Target, a helix-turn-helix protein from Pedobacter (possibly a single domain of it): MEENDFVSIWLEESGNPAIEELTQLNLDVASKAAKTLADKGLSANDLAVSLDINPDEIKRWLIGRHPFSIKIIKEIAGTLADY

Starting design, a 94-residue minibinder: SNRERAKRAAEAFGILLIVLENAAEINAAKGDKAKKLIKKLRKVIKKFSKRVAKIADMAKNGGSEKDVDKVIDLLKADLIEAKKLLDEIAKKLQ

Structure prediction before any mutation:
């Protein structure tokens, strides 16, 4: 059994309201990020450079496959506002 | 290899550490009704965090198959305990 499978099953079985809130916040801000990047002609790499974050994490986050902490989500929202 | 397994485990359980830490903060912001349960959850998260650091160290410096297996089992046990507390917190905050 792969550890990634255990993690995915644990998250799915959680159904926890706080985990769902974090997930929804990530999805909401990622959706706004994708729109802002498209509107400004910027790439995921441009956002990653602005934040000094691994571009692979940003790319996965944009498609809903990487959870960022609330602290990082706030930093992203601030960066998007400055574009 | 044992290093690759430890590396994958550190990455996967590291994601859950982020999720658990933030879930504790989200629940704490909802008031004091679950304060004792959240304190218990934070203790489990602290233990889990140390074990994530341990498996990450094994990814970097190596470890026996037996030692890697043991730490992964402990990580899974911590997550089972954390889930029980999260369920209790959710019921308390209903």
């Amino acid at each position: 059994m792969e550890e990634n499978d255990f993690v995915s099953i644990w998250l799915e079985e959680s159904g926890n309201p706080a985990i769902e809130e974090l997930t929804q916040l990530n999805l909401d801000v990622a959706s706004k990020a994708a729109k802002t990047l498209a509107d400004k002609g910027l790439s995921a790499n441009d956002l990653a450079v602005s934040l000094d974050i691994n571009p692979d994490e940003i790319k996965r986050w944009l498609i809903g496959r990487h959870p960022f902490s609330i602290k990082i989500i706030k930093e992203i929202a601030g960066t998007l506002a400055d574009y | 290899s044992n290093r690759e397994r430890a590396k994958r485990a550190a990455e996967a359980f590291g994601i859950l550490l982020i999720v658990l830490e933030n879930a504790a903060e989200i629940n704490a912001a909802k008031g004091d009704k679950a304060k004792k349960l959240i304190k218990k959850l934070r203790k489990v998260i602290k233990k889990f965090s140390k074990r994530v650091a341990k498996i990450a160290d094994m990814a970097k410096n190596g470890g026996s198959e037996k030692d890697v297996d043991k730490v992964i089992d402990l990580l899974k046990a911590d997550l089972i305990e954390a889930k029980k507390l999260l369920d209790e917190i959710a019921k308390k905050l209903q």

The site comprises a largely helical stretch of the target from E3 to L22 and a second patch running from R60 through the H66–S69 loop to I70. It presents nonpolar side chains, including F6, V7, W10, L11, I19 and L22, alongside charged and polar ones. The starting binder meets it with helices 1 and 3.

All structures and outcomes described here are computed, not measured in an assay. Each step makes one or more substitutions in the parent, the best design up to that point, and is compared with it.

## Step 1: N22W

In the N22W variant, predicted recognition of the target is far poorer than in the parent. Binder N22, on helix 1, rests against target L22 and S69 and hydrogen-bonds to the backbone of target I70. With tryptophan, no reliable complex is obtained, possibly because the indole is too large for this space. The parent is kept.

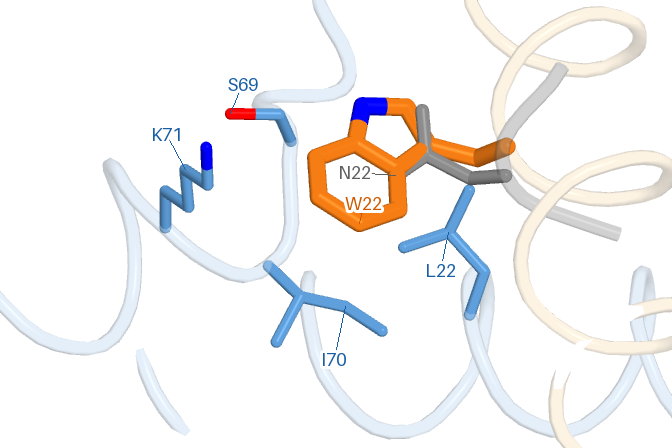
N22W beside target L22, S69, I70 and K71, with the old side chain in gray, the new one in orange and target residues in blue. Dashes in these pictures mark polar contacts in a single prediction; the text goes by what most predictions agree on, which may be fewer bonds.

## Step 2: K76V

In silico, K76V should sharply lower affinity for the target. Binder K76, on helix 3, lies against target F6, whereas the variant cannot be placed on the target with confidence. A short, branched valine may fail to cover the ring as the long aliphatic stem of lysine does, and it is also less suited to a helix. The substitution is dropped.

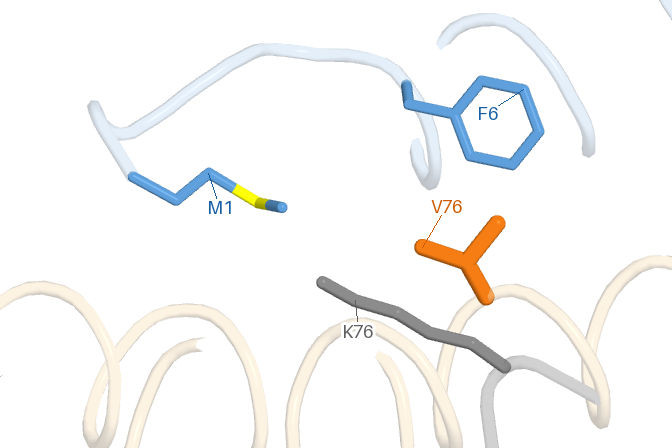
K76V with target M1 and F6.

## Step 3: I72V

Status of I72V: predicted affinity essentially retained from the parent. Both side chains contact target E3 from helix 3, so the methyl group that is removed appears to contribute little. With no gain, the parent keeps I72.

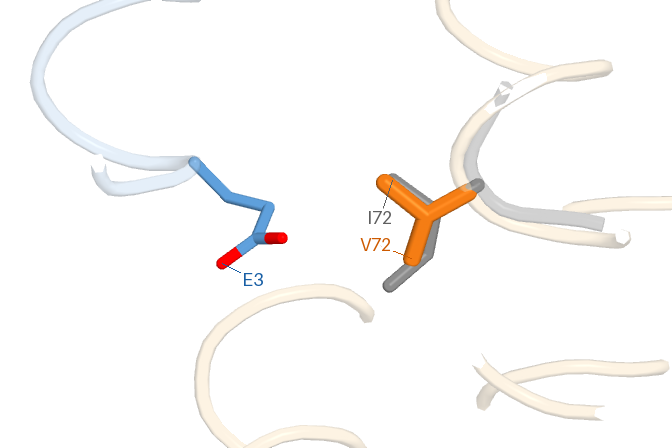
I72V with target E3.

## Step 4: V19I

In the V19I variant, modelled recognition is much poorer than in the parent. Binder V19, on helix 1, sits against target I19 and P67. Isoleucine adds only a methyl group, yet the binding mode becomes uncertain, suggesting a close fit with little spare room. Valine stays.

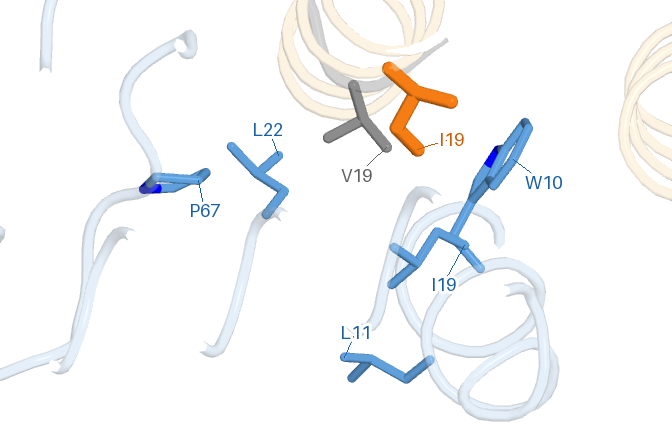
V19I among target W10, L11, I19, L22 and P67.

## Step 5: L16H, N22E, I26P

In silico, L16H, N22E and I26P together should greatly lower affinity. In the parent, binder L16 touches target V7, W10 and L11, while binder I26 covers target A18, E21, L22 and I70. The variant has no dependable placement. It makes a nonpolar contact polar, puts a charge near target L22 and inserts a helix-breaking proline into helix 1. Any of these could be responsible, and none is carried forward.

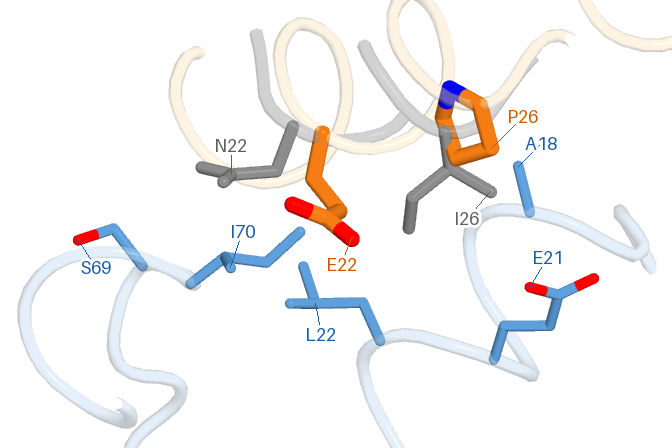
N22E and I26P, laid onto the parent's pose, with target A18, E21, L22, S69 and I70.

## Step 6: I15L, I18H, I26S

Status of I15L with I18H and I26S: computed affinity greatly diminished versus the parent. On helix 1, binder I15 meets target P67 and binder I18 meets target S69. No convincing complex emerges for the variant. Serine is probably too small to replace the broad nonpolar contact of binder I26, but its effect cannot be separated from the others. The parent is unchanged.

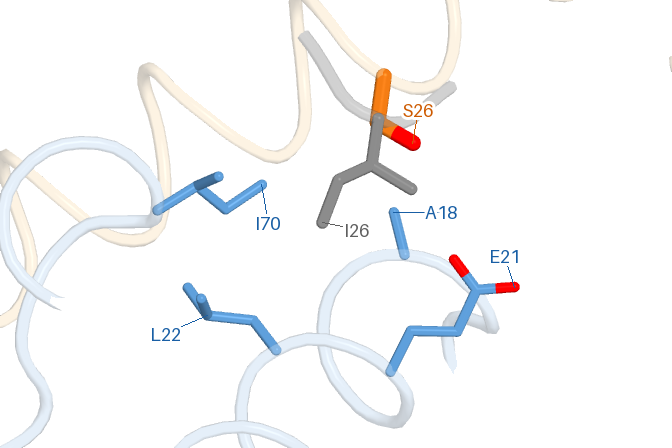
I26S with target A18, E21, L22 and I70.

## Step 7: L16Y, N22Y, L79I

In the variant combining L16Y, N22Y and L79I, predicted recognition is far poorer than in the parent. Binder L79, on helix 3, lies against target F6 and W10, and its backbone hydrogen-bonds to W10. The variant's position on the target is unresolved. The tyrosines may crowd the face of helix 1, or the branching of isoleucine may fit poorly beside the target's rings. The set is discarded.

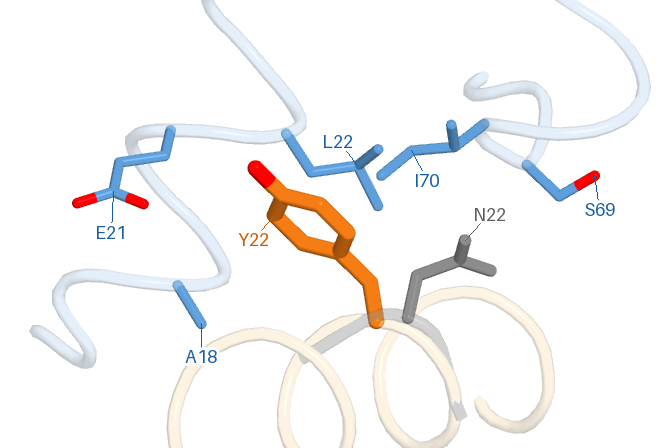
N22Y with target A18, E21, L22, S69 and I70.

## Step 8: F13V, N22I, N27Y

In silico, the combination of F13V, N22I and N27Y should strongly lower affinity. On helix 1 of the parent, F13 spans target E3, F6 and V7, while N27 only grazes target N16 and A18. The variant yields no trustworthy arrangement. Lost bulk at binder position 13 and a branched, nonpolar residue at 22 are plausible causes, although no substitution is isolated here. The parent is kept.

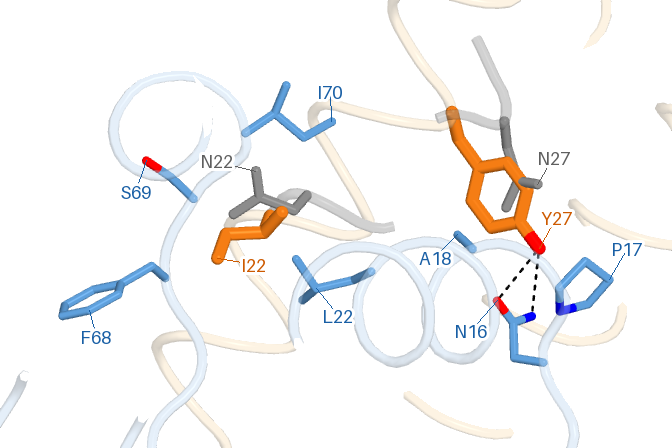
N22I and N27Y with target N16, P17, A18, L22, F68, S69 and I70.

## Step 9: L16T

Status of L16T: predicted affinity about the same as in the parent. Threonine keeps the contact with target W10 but no longer reaches target V7 or L11. The contacts do not explain why this costs so little, but the full reach of leucine seems dispensable. L16 nonetheless remains, as nothing is gained.

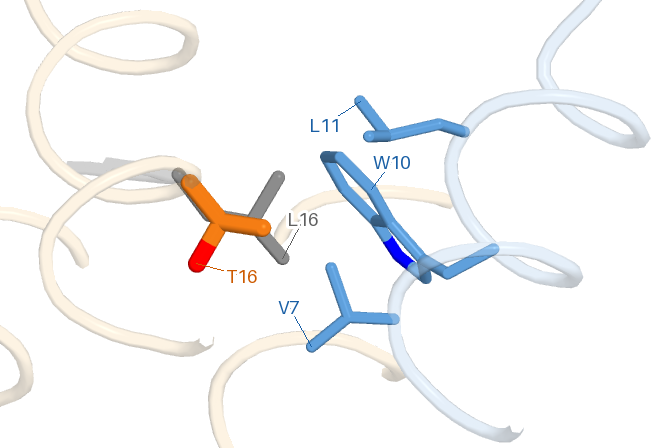
L16T with target V7, W10 and L11.

## Step 10: N27Y

In the N27Y variant, predicted recognition is improved over the parent. Where asparagine scarcely reached the target, tyrosine lies against target N16 and A18 and hydrogen-bonds to N16. A long aromatic side chain with a polar tip appears to suit this partly polar edge. The result also suggests that the loss in step 8 arose from the accompanying substitutions. This variant becomes the parent.

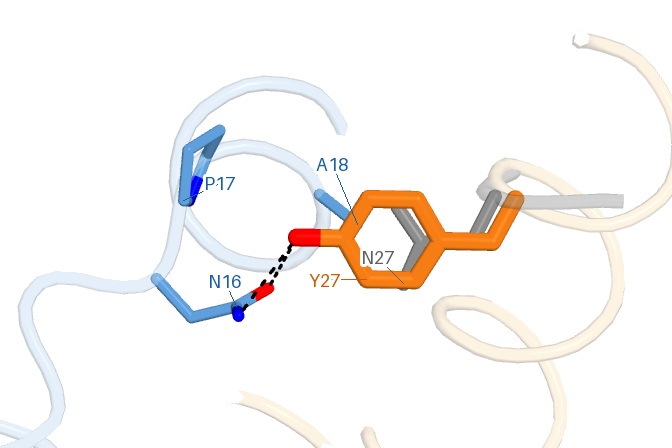
N27Y with target N16, P17 and A18.

## Step 11: N22S

In silico, N22S should raise affinity for the target. Binder N22 touches target L22, S69 and I70 in the current parent, whereas serine touches only L22 and gives up the hydrogen bond to the I70 backbone. Fewer contacts do not in themselves explain a gain. One inference is that a small residue lets helix 1 settle more comfortably, consistent with the poor results of every variant carrying a larger one here. N22S is carried forward.

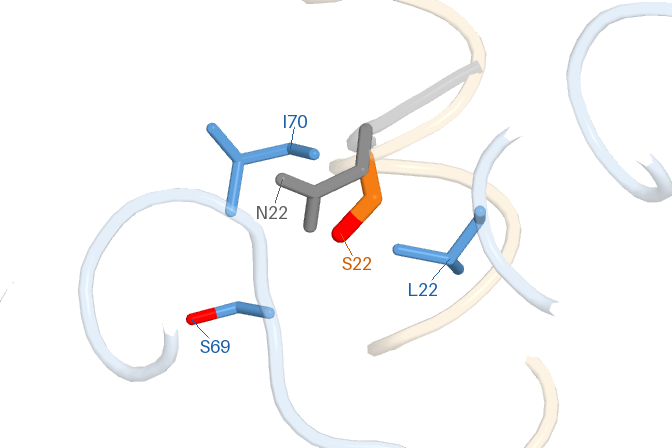
N22S with target L22, S69 and I70.

## Step 12: A23M

Status of A23M: modelled affinity greatly diminished versus the parent. Binder A23, on helix 1, only brushes target A18 and I19, while methionine presses against both and against target N16. Elsewhere, binder I18 gains target F68 and binder S22 hydrogen-bonds to the target I70 backbone. However, binder V19 loses target I19, and binder L86 and A90 lose their packing against target N16 and P17, respectively. The larger side chain may act as a wedge that displaces helix 3. Alanine stays.

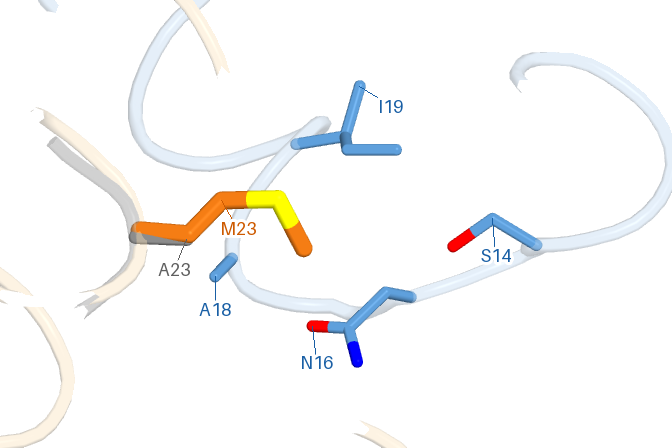
A23M with target S14, N16, A18 and I19.

## Step 13: I15K

In the I15K variant, computed recognition is poorer than in the parent. Lysine preserves the contact with target P67 and adds no new partner. Its positive charge may be unwelcome near target R60 and R65. The substitution is not adopted.

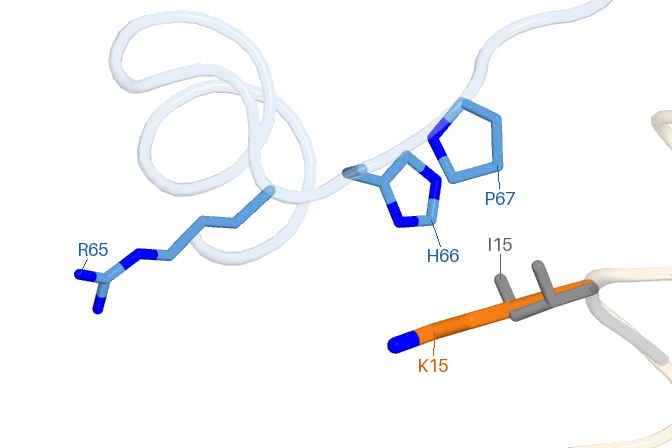
I15K with target R65, H66 and P67.

## Step 14: L79F

In silico, L79F should lower affinity for the target. Phenylalanine still meets target F6 and W10, but the backbone hydrogen bond to W10 disappears. On helix 1, binder A9, F13 and L20 lose their contacts with target E3, V7 and W10, respectively. Binder A12 gains target E3, and binder Y27 and K83 form hydrogen bonds to the target backbone, evidently without compensating. The rigid ring seems to shift the packing around it. The parent is unchanged.

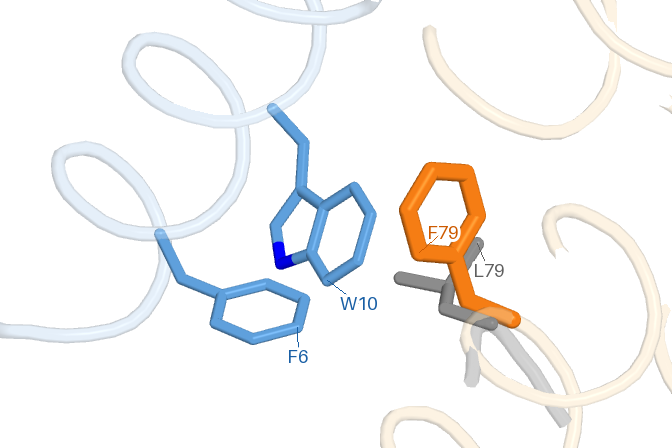
L79F with target F6 and W10.

## Step 15: F13L, I15E, L79M

Status of F13L with I15E and L79M: predicted affinity improved over the parent. Binder E15 keeps the contact with target P67, forms a salt bridge with target R60, and both touches and hydrogen-bonds to target H66. Binder M79 retains the parent's interactions with target F6 and W10 and also reaches V7. Binder L13 gives up target E3 but holds F6 and V7. Further packing appears between binder R5, I72 and K83 and target E3, F6 and S14, respectively.

An acid plausibly complements the basic patch, and flexible methionine may fit where phenylalanine fared poorly, but no single substitution can be credited. All three pass into the new parent.

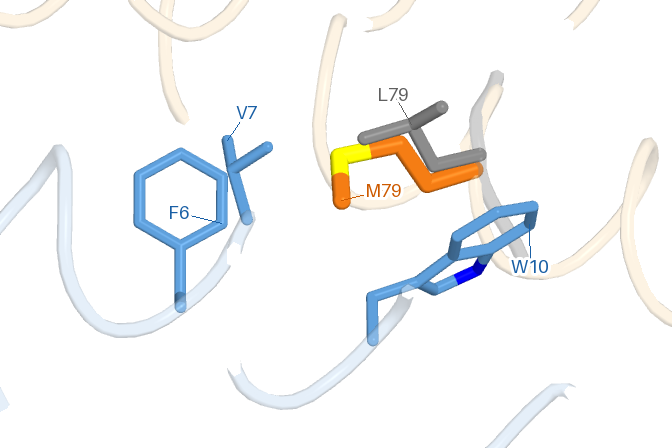
L79M with target F6, V7 and W10.

## Step 16: K47R

In the K47R variant, predicted recognition is about equal to that of the parent. The position lies on binder helix 2, where neither side chain makes a persistent contact with the target, and the charge is conserved. K47 is kept.

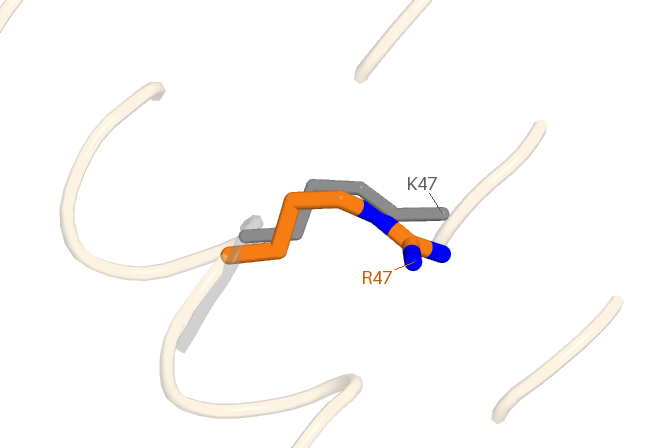
K47R, with no target residue close enough to be drawn.

## Step 17: A53D

In silico, A53D should not appreciably alter affinity. This position is also on binder helix 2, and neither residue engages the target steadily, so the added charge probably lies too far away to matter. The parent keeps A53.

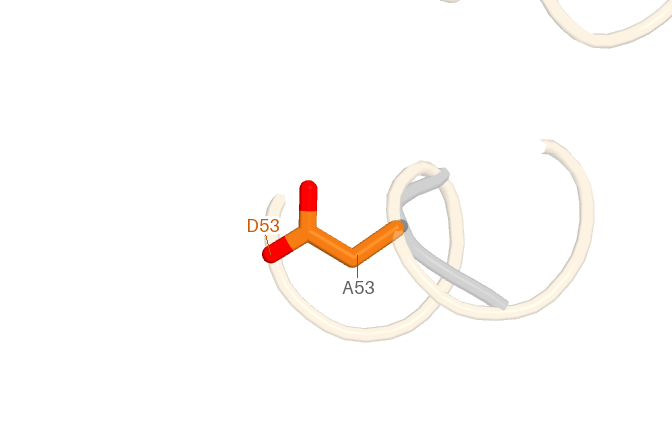
A53D, with no target residue near enough to be shown.

## Step 18: E15L, I72N, A90S

Status of E15L with I72N and A90S: computed affinity greatly diminished versus the parent. Binder L15 touches only target P67, forfeiting the interactions with R60 and H66. Binder N72 gains a hydrogen bond to target E3 but loses F6, while binder S90 contacts target P17 much as alanine did. Binder R5, L13 and K83 also lose packing against target E3, F6 and S14, respectively. The missing salt bridge and reduced cover of F6 are likely contributors, though their shares are unknown. The set is discarded.

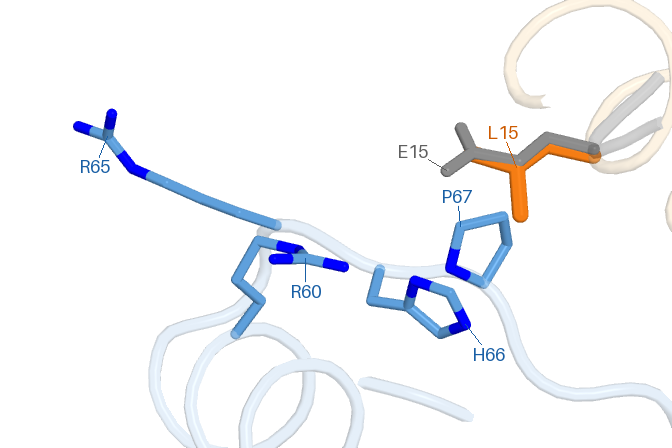
E15L with target R60, R65, H66 and P67.

## Final design and target preferences

The best design is the product of step 15, which carries F13L, I15E, N22S, N27Y and L79M. It has a confidently modelled interface and is predicted to bind far better than the starting design.

Final sequence: SNRERAKRAAEALGELLIVLESAAEIYAAKGDKAKKLIKKLRKVIKKFSKRVAKIADMAKNGGSEKDVDKVIDLLKADMIEAKKLLDEIAKKLQ

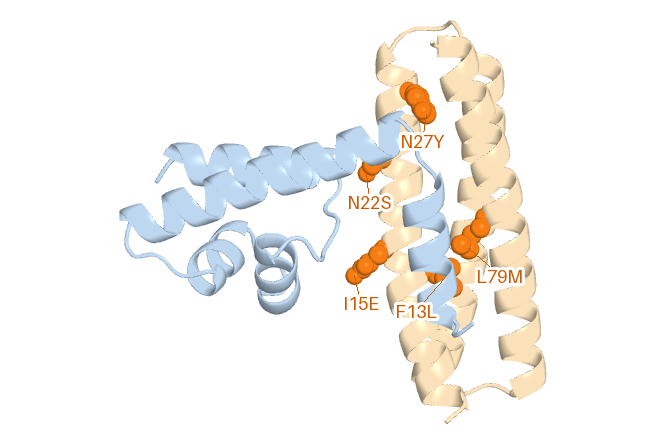
The whole final complex, with the target in pale blue, the binder in pale orange and side chains that differ from the start as orange spheres.

The predictions favor nonpolar cover of target F6, V7 and W10, supplied by binder L13, L16, L20, I72 and M79 and the stems of K76 and K83. Position 76 appears to need a long side chain, and position 79 does better with leucine or methionine than with phenylalanine. Threonine at 16 and valine at 72 are tolerated.

Along the middle of helix 1, the predictions favor small side chains: valine at 19, serine at 22 and alanine at 23. Beyond these, binder I26 provides a broad contact around target L22, although it was only ever replaced alongside other residues.

At the margins, polar complementarity is favored. Tyrosine at binder position 27 reaches target N16, and glutamate at 15 pairs with target R60 and H66, though the evidence for glutamate comes from combined substitutions. Binder R5 and K30 form salt bridges with target E3 and E21 but were not varied.

The predictions argue against added bulk at binder positions 19, 22 and 23, valine at 76, an aromatic ring at 79 and a positive charge at 15. The helix 2 substitutions tried offer no predicted benefit, and a new contact appears to help only when the surrounding interface can accommodate it.